# Reading a Helical Binder Against a Bacterial ABM Domain

The target is an ABM domain-containing protein from bacteria, and the binder is an 83-residue minibinder.

Target sequence: MSIEVMIKRKIMQGPQARSLVPLILQLRALATYQPGYISGRTLYNVENPEDCLVVSEWQSLEHWYSWMKSDKRAEIQSKVDELTGEQTVYSIYAPIVEKG
Starting binder sequence: NEEEEEREVDKMIRELKDFMLYVQDSPPSAEEIEQKLKILEKAKKEAEEFFEKNPSDEVKQLLEIAEQVKEGLKKQKERLASQ

Predicted starting complex, target first:
């Protein structure tokens, strides 16, 4: 059953964005390569544009957790959180109508 | 001068980053991914030519990331083609 993973990050403007965005691009590129990755979209909150949301789709929760726990992801993500001064927030959703 | 060179480097960096964000957004069809790959390769070539005339560790890092983006798009296209 496919799932949706919401990834909430602060992407500030200015000099820190210059260092931050390449790391985020690298994370996205590695995620795209992972087994079970389906798609991703990057959105910003129109009322607070530094508040960015990635909506990603994965074939299963197991695929997402395999990526989430990988050493390479953790290494890059820790640099992201250090630059933003915040932890990235993850929320995982499944379709309600798939109760069969 | 130094300010003009820095502005040109900043512009190249911003444009390449924005472009890579655009090409990574999905779900596109395999045909759309192929179009995105062609555009990305053209953008990489332009950035490589800029880098030759204006060497920068930052642009070099972005070119390396762009290659990773290309590999990811190819993998996604393969997955879509096998469905």
């Amino acid at each position: 059953m496919s799932i949706e993973v919401m990834i909430k990050r602060k992407i500030m403007q200015g000099p820190q964005a210059r260092s931050l965005v390449p790391l985020i691009l690298q994370l996205r590129a590695l995620a795209t390569y992972q087994p079970g990755y389906i798609s991703g979209r990057t959105l910003y909150n129109v009322e607070n544009p530094e508040d960015c949301l990635v909506v990603s789709e994965w074939q299963s929760l197991e695929h997402w957790y395999s990526w989430m726990k990988s050493d390479k992801r953790a290494e890059i993500q820790s640099k992201v959180d250090e630059l933003t001064g915040e932890q990235t927030v993850y929320s995982i959703y499944a379709p309600i109508v798939e109760k069969g | 001068n130094e300010e003009e060179e820095e502005r040109e480097v900043d512009k190249m960096i911003r444009e390449l980053k924005d472009f890579m964000l655009y090409v990574q957004d999905s779900p596109p069809s395999a045909e759309e991914i192929e179009q995105k790959l062609k555009i990305l390769e053209k953008a990489k070539k332009e950035a490589e030519e800029f880098f030759e005339k204006n060497p920068s560790d930052e642009v070099k890092q972005l070119l390396e990331i762009a290659e990773q983006v290309k590999e990811g798009l190819k993998k996604q296209k393969e997955r879509l083609a096998s469905q």

Every structure and every verdict on binding below is computed; nothing here has been measured.

## The site and the starting interface

The target offers a helix running from Arg18 to Tyr33, a loop from Gln34 to Tyr37, and a strand from Ile38 to Thr42. Three kinds of surface sit side by side: positive charge at Arg18 and Arg28, a greasy patch around Val21, Pro22 and Leu25, and exposed backbone from Thr32 to Thr42 that can accept or donate hydrogen bonds.

The starting binder, the first incumbent, meets this surface with helix 1, the loop after it, and helix 3. In the model, binder Asp10 and Glu58 form salt bridges with target Arg18, and binder Asp25 forms one with target Arg28. Binder Lys17, Met20, Leu21, Leu62 and Ile65 cover the greasy patch. Farther along helix 3, binder Lys75 rests on target Tyr33, and the side chain of binder Arg79 hydrogen-bonds to the backbone of target Thr32.

## The loop and the two arginines

The substitution D25K falls in the binder loop after helix 1. The mutant is predicted to associate far less readily than the incumbent, which is kept. In the incumbent, Asp25 pairs with target Arg28, lies against target Arg41, and hydrogen-bonds through its side chain to the backbone of Thr42. With lysine, the model settles on no reliable arrangement, so there are no new contacts to read. A likely reason is charge: lysine brings a positive group to a spot already lined with arginines.

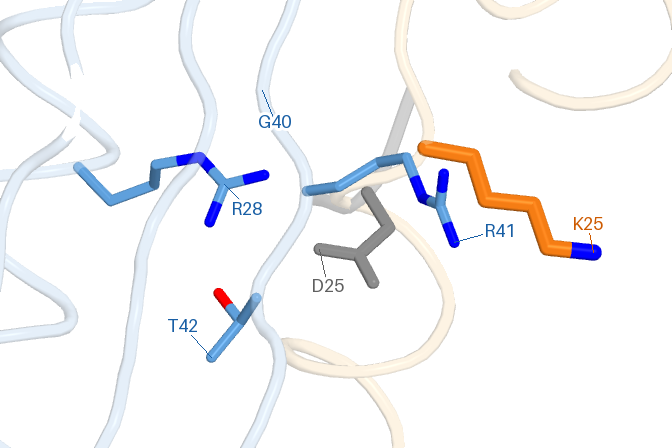
Close-up of D25K laid onto the earlier design's pose, with the old side chain in gray, the new one in orange, and target Arg28, Gly40, Arg41 and Thr42 in blue. These views use one predicted model apiece and draw its polar contacts as dashes; the text counts only contacts that most of the models share.

The next mutant joins L21A on helix 1 to E58A on helix 3. Binding to the target is predicted to get worse, and the incumbent stays. Leu21 had covered target Leu25, while Glu58 had held target Arg18 by a salt bridge. Neither alanine can be placed with confidence. Alanine offers little greasy surface and no charge, so both losses may matter, but the pair cannot be separated.

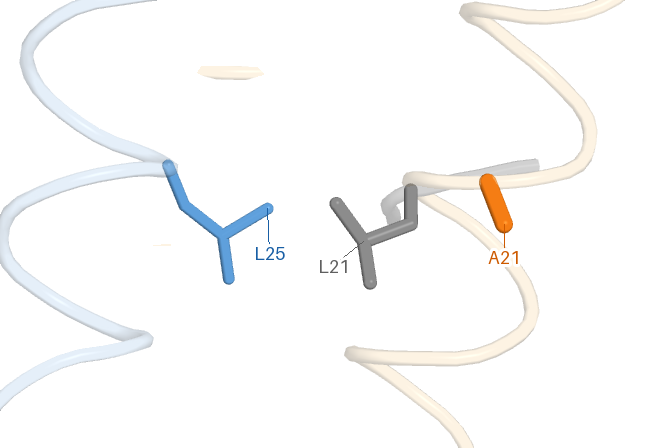
Close-up of L21A laid onto the earlier design's pose, with target Leu25 drawn.

P27Y changes the loop two residues after Asp25. The predicted interaction with the target is preserved at about the incumbent's level, so the substitution is not carried forward. Pro27 had rested on target Ser39; Tyr27 rests on target Arg41 instead, and binder Lys17 gains a side-chain hydrogen bond to the backbone of Arg18. One neighbor is exchanged for another, which may be why little changes.

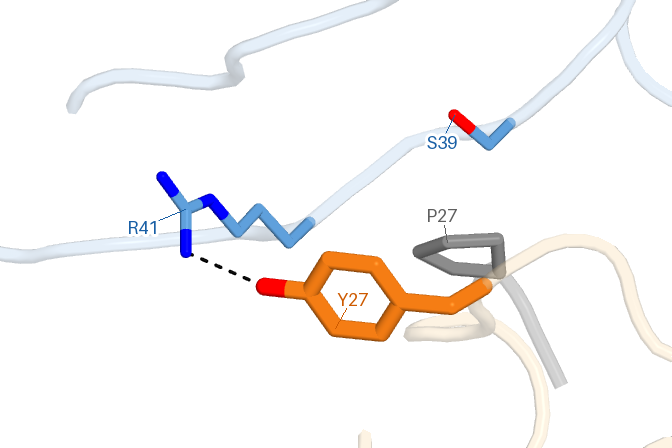
Close-up of P27Y, with target Ser39 and Arg41 drawn.

D10N sits on helix 1, facing target Arg18. This mutant is predicted to associate about as readily as the incumbent, which remains in place. The salt bridge from Asp10 becomes a hydrogen bond from Asn10 to the same arginine. Lys17 again gains its bond to the backbone of Arg18, though its positive charge also comes close to that of the arginine. Asparagine stays polar without the charge, and that seems to be enough here.

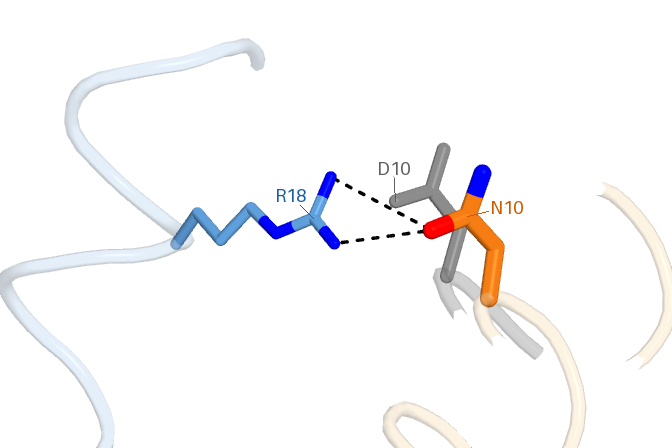
Close-up of D10N, with target Arg18 drawn.

P27A returns to the loop position, this time with a small side chain. Binding is predicted to get better, and this mutant becomes the new incumbent. Ala27 only grazes Ser39, where Pro27 had rested on it. Lys17 gains the bond to the backbone of Arg18, but the same gain accompanies P27Y and D10N without any improvement. The contacts therefore do not explain the result.

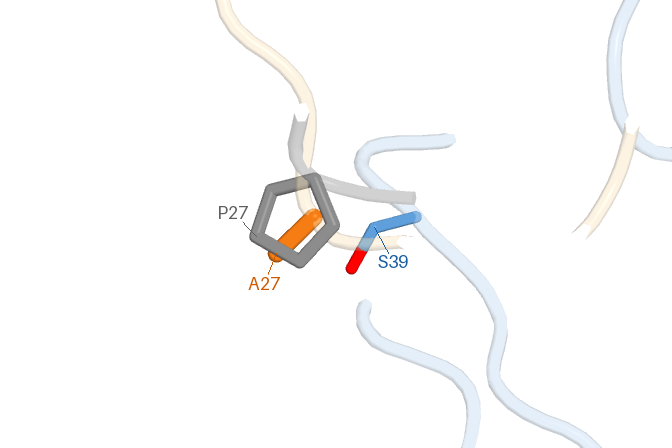
Close-up of P27A, with target Ser39 drawn.

## Helix 3 and the greasy patch

V69I adds a single carbon on helix 3, opposite target Ala29. The interaction with the target is predicted to be badly undermined, and the P27A incumbent is kept. Val69 had sat against Ala29; Ile69 makes only marginal contact, and the whole binder shifts. Binder Glu6 and Val9 now reach Arg18, and Ile13 reaches Pro22, while Lys17 loses its bond to the backbone of Arg18 and its packing on Val21 and Pro22. The shift accompanies the loss, but the contacts do not say why so small a change would cause it.

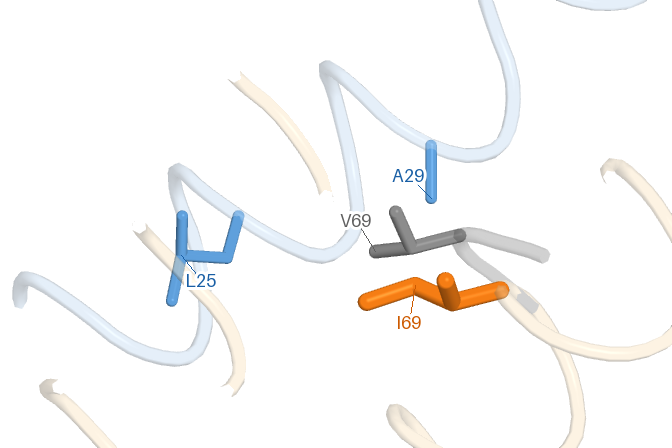
Close-up of V69I, with target Leu25 and Ala29 drawn.

R79F lies near the end of helix 3. The mutant is predicted to associate less readily than the incumbent, which stays. In the incumbent, the Arg79 side chain hydrogen-bonds to the backbone of target Thr32, Tyr33, Gln34 and Tyr37. Phe79 finds no lasting partner, and two neighbors also let go: Leu62 from Pro22 and Gln76 from Thr32. The simplest inference is that the phenylalanine side chain cannot replace those hydrogen bonds.

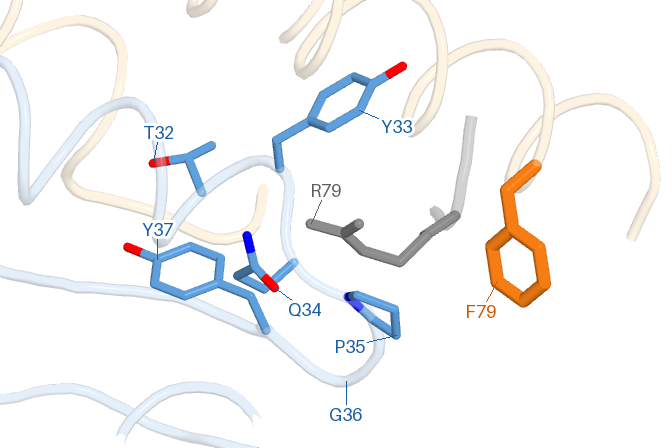
Close-up of R79F, with target Thr32 through Tyr37 drawn.

M20L exchanges one greasy side chain for another on helix 1. Predicted binding stays about where it was, and the incumbent is retained. Both Met20 and Leu20 cover target Leu25, although Leu62 loses its packing on Pro22. The two side chains are similar in size and polarity, which probably accounts for the small effect.

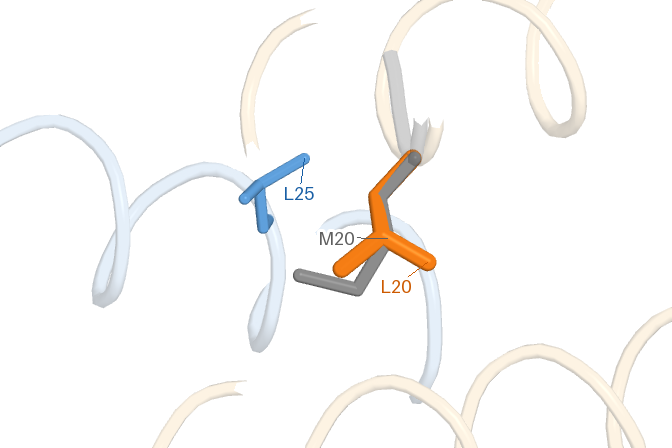
Close-up of M20L, with target Leu25 drawn.

I65W places a large aromatic ring in the middle of helix 3's contact face. The interaction is predicted to be severely undermined, so the incumbent stands. Ile65 touches target Pro22, Leu25 and Gln26 together. With tryptophan, the model gives no dependable pose. The ring is probably too big for the space that isoleucine fills.

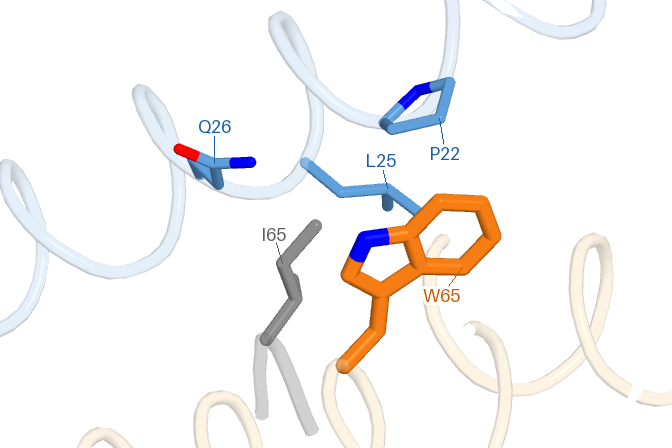
Close-up of I65W, with target Pro22, Leu25 and Gln26 drawn.

## Helix 1 and helix 3 over Arg18 to Leu25

K17N shortens a side chain on helix 1 and removes its charge. The mutant is predicted to associate less readily than the incumbent, which is kept. Lys17 had bonded to the backbone of Arg18 and packed on Val21, Pro22 and Leu25; Asn17 keeps only Val21 and Leu25. Binder Ile13 gains Arg18, but more distant contacts go: the backbone hydrogen bond from Gln24 to Arg28, Gln76 on Thr32, and the bond from Arg79 to the backbone of Tyr33. Those distant losses may contribute to the weaker prediction.

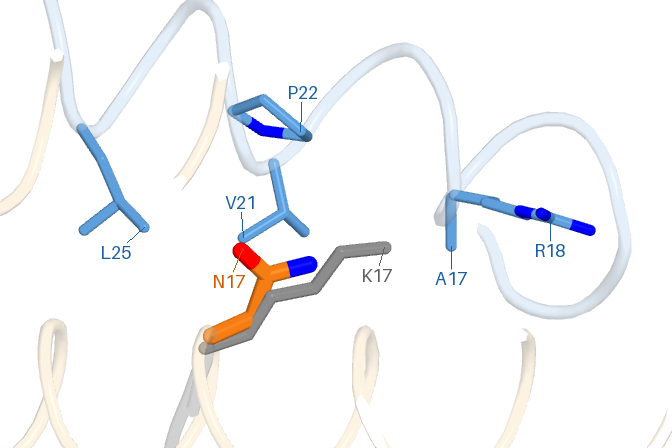
Close-up of K17N, with target Ala17, Arg18, Val21, Pro22 and Leu25 drawn.

S26Q+E58S pairs a loop substitution with one on helix 3. Binding is predicted to get worse, and the incumbent remains. Position 26 keeps its backbone-to-backbone hydrogen bond with target Gly40. Ser58, however, only grazes Arg18, where Glu58 had packed and formed a salt bridge. Glu6 and Ile13 pick up contacts around Arg18 and Val21, while Lys17 loses its bond to Arg18 and its packing on Pro22 and Leu25. The missing negative charge at 58 is a plausible cause, but the pair does not isolate it.

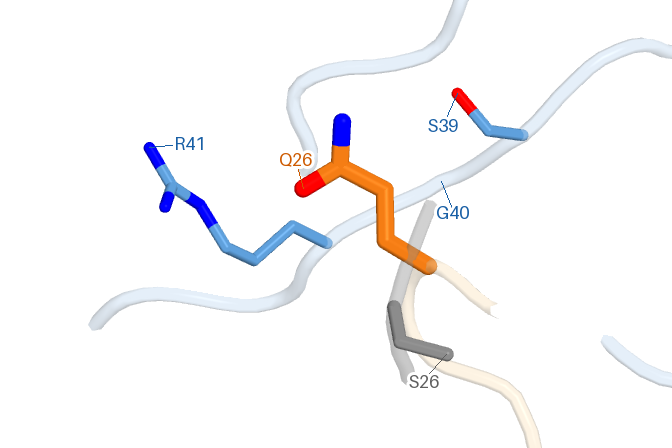
Close-up of S26Q, with target Ser39, Gly40 and Arg41 drawn.

L21Y+L62F puts aromatic rings on both helices. The interaction is predicted to be undermined, and the incumbent stays. Locally, contacts increase: Tyr21 touches Leu25 and Thr42, Phe62 touches Pro22 and Leu25, and Gln61 reaches Pro22. Yet Lys17 loses its bond to the backbone of Arg18 and its packing on Pro22 and Leu25. The bulkier rings may crowd it out, though which one matters is unknown.

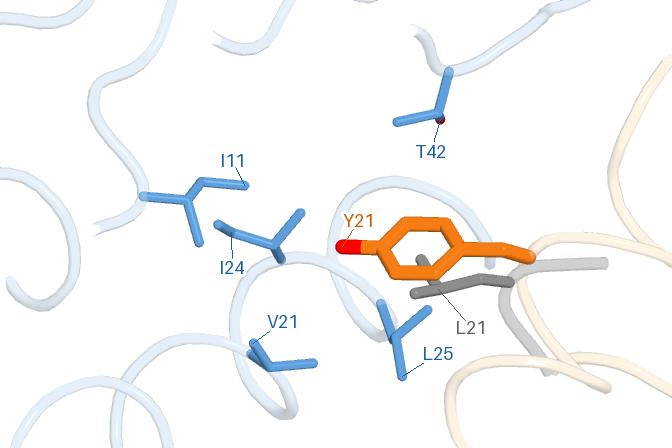
Close-up of L21Y, with target Ile11, Val21, Ile24, Leu25 and Thr42 drawn.

## Helix 3 beside Thr32 and Ile38

Q76V replaces a polar side chain with a greasy one. The mutant is predicted to associate far less readily than the incumbent, which is kept. Gln76 packs on target Thr32, and its side chain hydrogen-bonds to the backbone of Ile38. No trustworthy pose emerges for valine, whose side chain cannot make that bond.

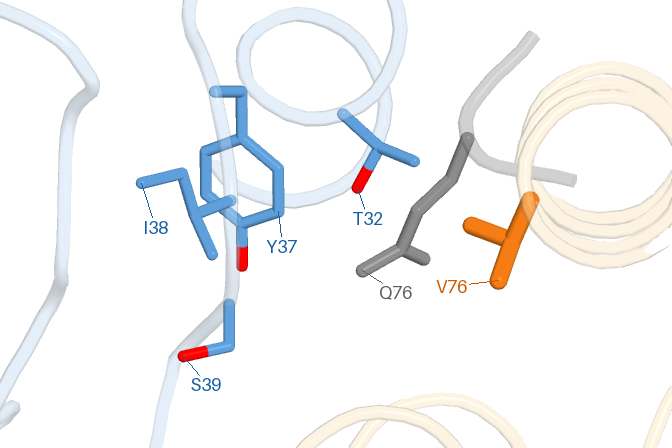
Close-up of Q76V, with target Thr32, Tyr37, Ile38 and Ser39 drawn.

V69Q revisits the position opposite Ala29 with a polar side chain. Binding is predicted to get much better, and this mutant becomes the incumbent. Gln69 packs on Ala29 just as Val69 did. Elsewhere, Leu21 gains Val21, and Asp25 gains packing on Thr42 and a hydrogen bond to it, while Lys17 loses Val21 and Leu25. The firmer hold of Asp25 may help, but the contacts do not fully account for so large a gain.

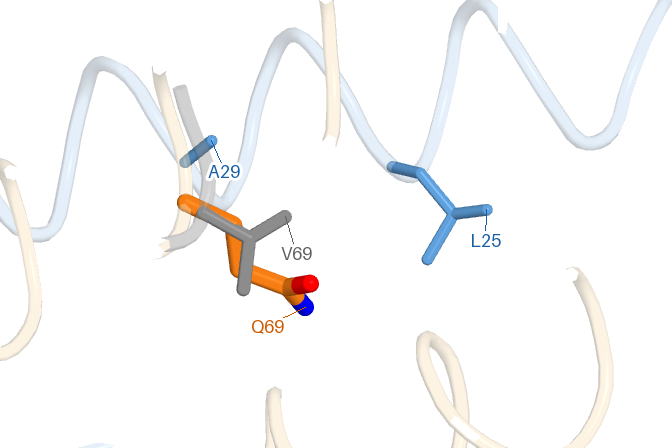
Close-up of V69Q, with target Leu25 and Ala29 drawn.

Q76L tests another greasy side chain at position 76. The interaction is predicted to be severely undermined, and the V69Q incumbent stays. Leu76 still packs on Thr32 and Tyr37 and even adds Ile38, but the hydrogen bond to the backbone of Ile38 is gone, and Leu21 loses Val21. Since packing at 76 survives, the missing hydrogen bond is the likelier cause.

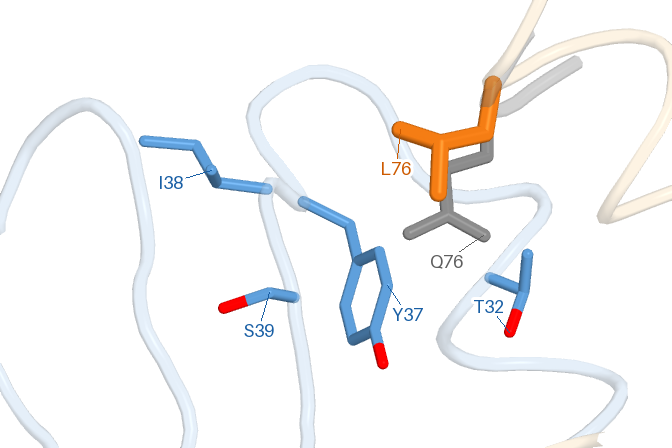
Close-up of Q76L, with target Thr32, Tyr37, Ile38 and Ser39 drawn.

## The edge near Arg18 and Pro22

K17T+Q61N changes one residue on each helix. The mutant is predicted to associate more readily than the incumbent, and it takes over that role. Lys17 had bonded to the backbone of Arg18 and packed on Pro22; Thr17 only skims Val21 and Leu25. Position 61 skims Pro22 before and after. The visible contacts shrink, so they do not explain the gain, and neither substitution can claim it alone.

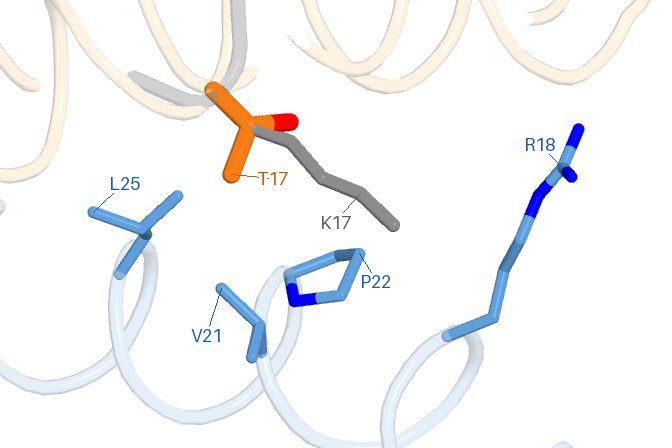
Close-up of K17T, with target Arg18, Val21, Pro22 and Leu25 drawn.

## The best design and what the target wants

The last incumbent is the overall best, and is predicted to bind far better than the start. It carries P27A, V69Q and K17T+Q61N.

Best binder sequence: NEEEEEREVDKMIRELTDFMLYVQDSAPSAEEIEQKLKILEKAKKEAEEFFEKNPSDEVKNLLEIAEQQKEGLKKQKERLASQ

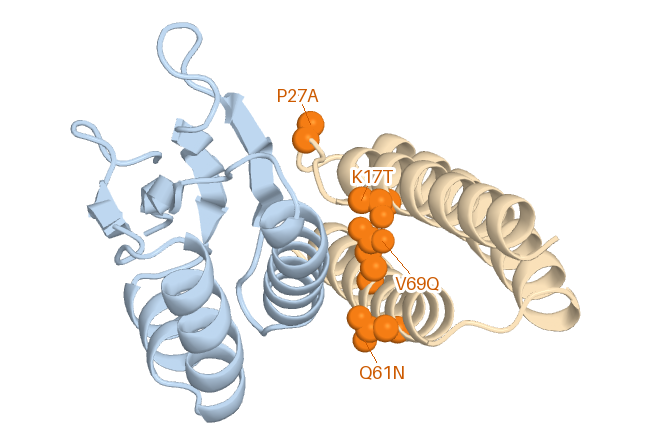
The whole final complex, with the target in pale blue, the binder in pale orange, and the side chains that differ from the start as orange spheres.

The predictions favor negative charge facing the target's arginines. Asp25 is the clearest case, since lysine there is heavily penalized. Glu58 probably matters too, though it was only changed alongside other residues. Position 10 is more tolerant: asparagine does about as well as aspartate.

Against Pro22 and Leu25, they favor greasy side chains of moderate size. Leucine and methionine are interchangeable at 20, isoleucine suits 65, and tryptophan there is best avoided. Leucines at 21 and 62 look sound, but the evidence comes from combined substitutions.

Where the target exposes backbone, the binder needs side chains that can hydrogen-bond: glutamine at 76 and arginine at 79. Greasy replacements fare worse at both, even when packing survives.

Some preferences are useful without being understood. Alanine is favored over proline or tyrosine at 27, and glutamine over valine at 69, with isoleucine worst. At 17, asparagine does worse than lysine, while threonine does better only together with Q61N and in a later incumbent. The broader lesson is that counting contacts is not enough: their chemistry matters, and some predicted gains remain unexplained.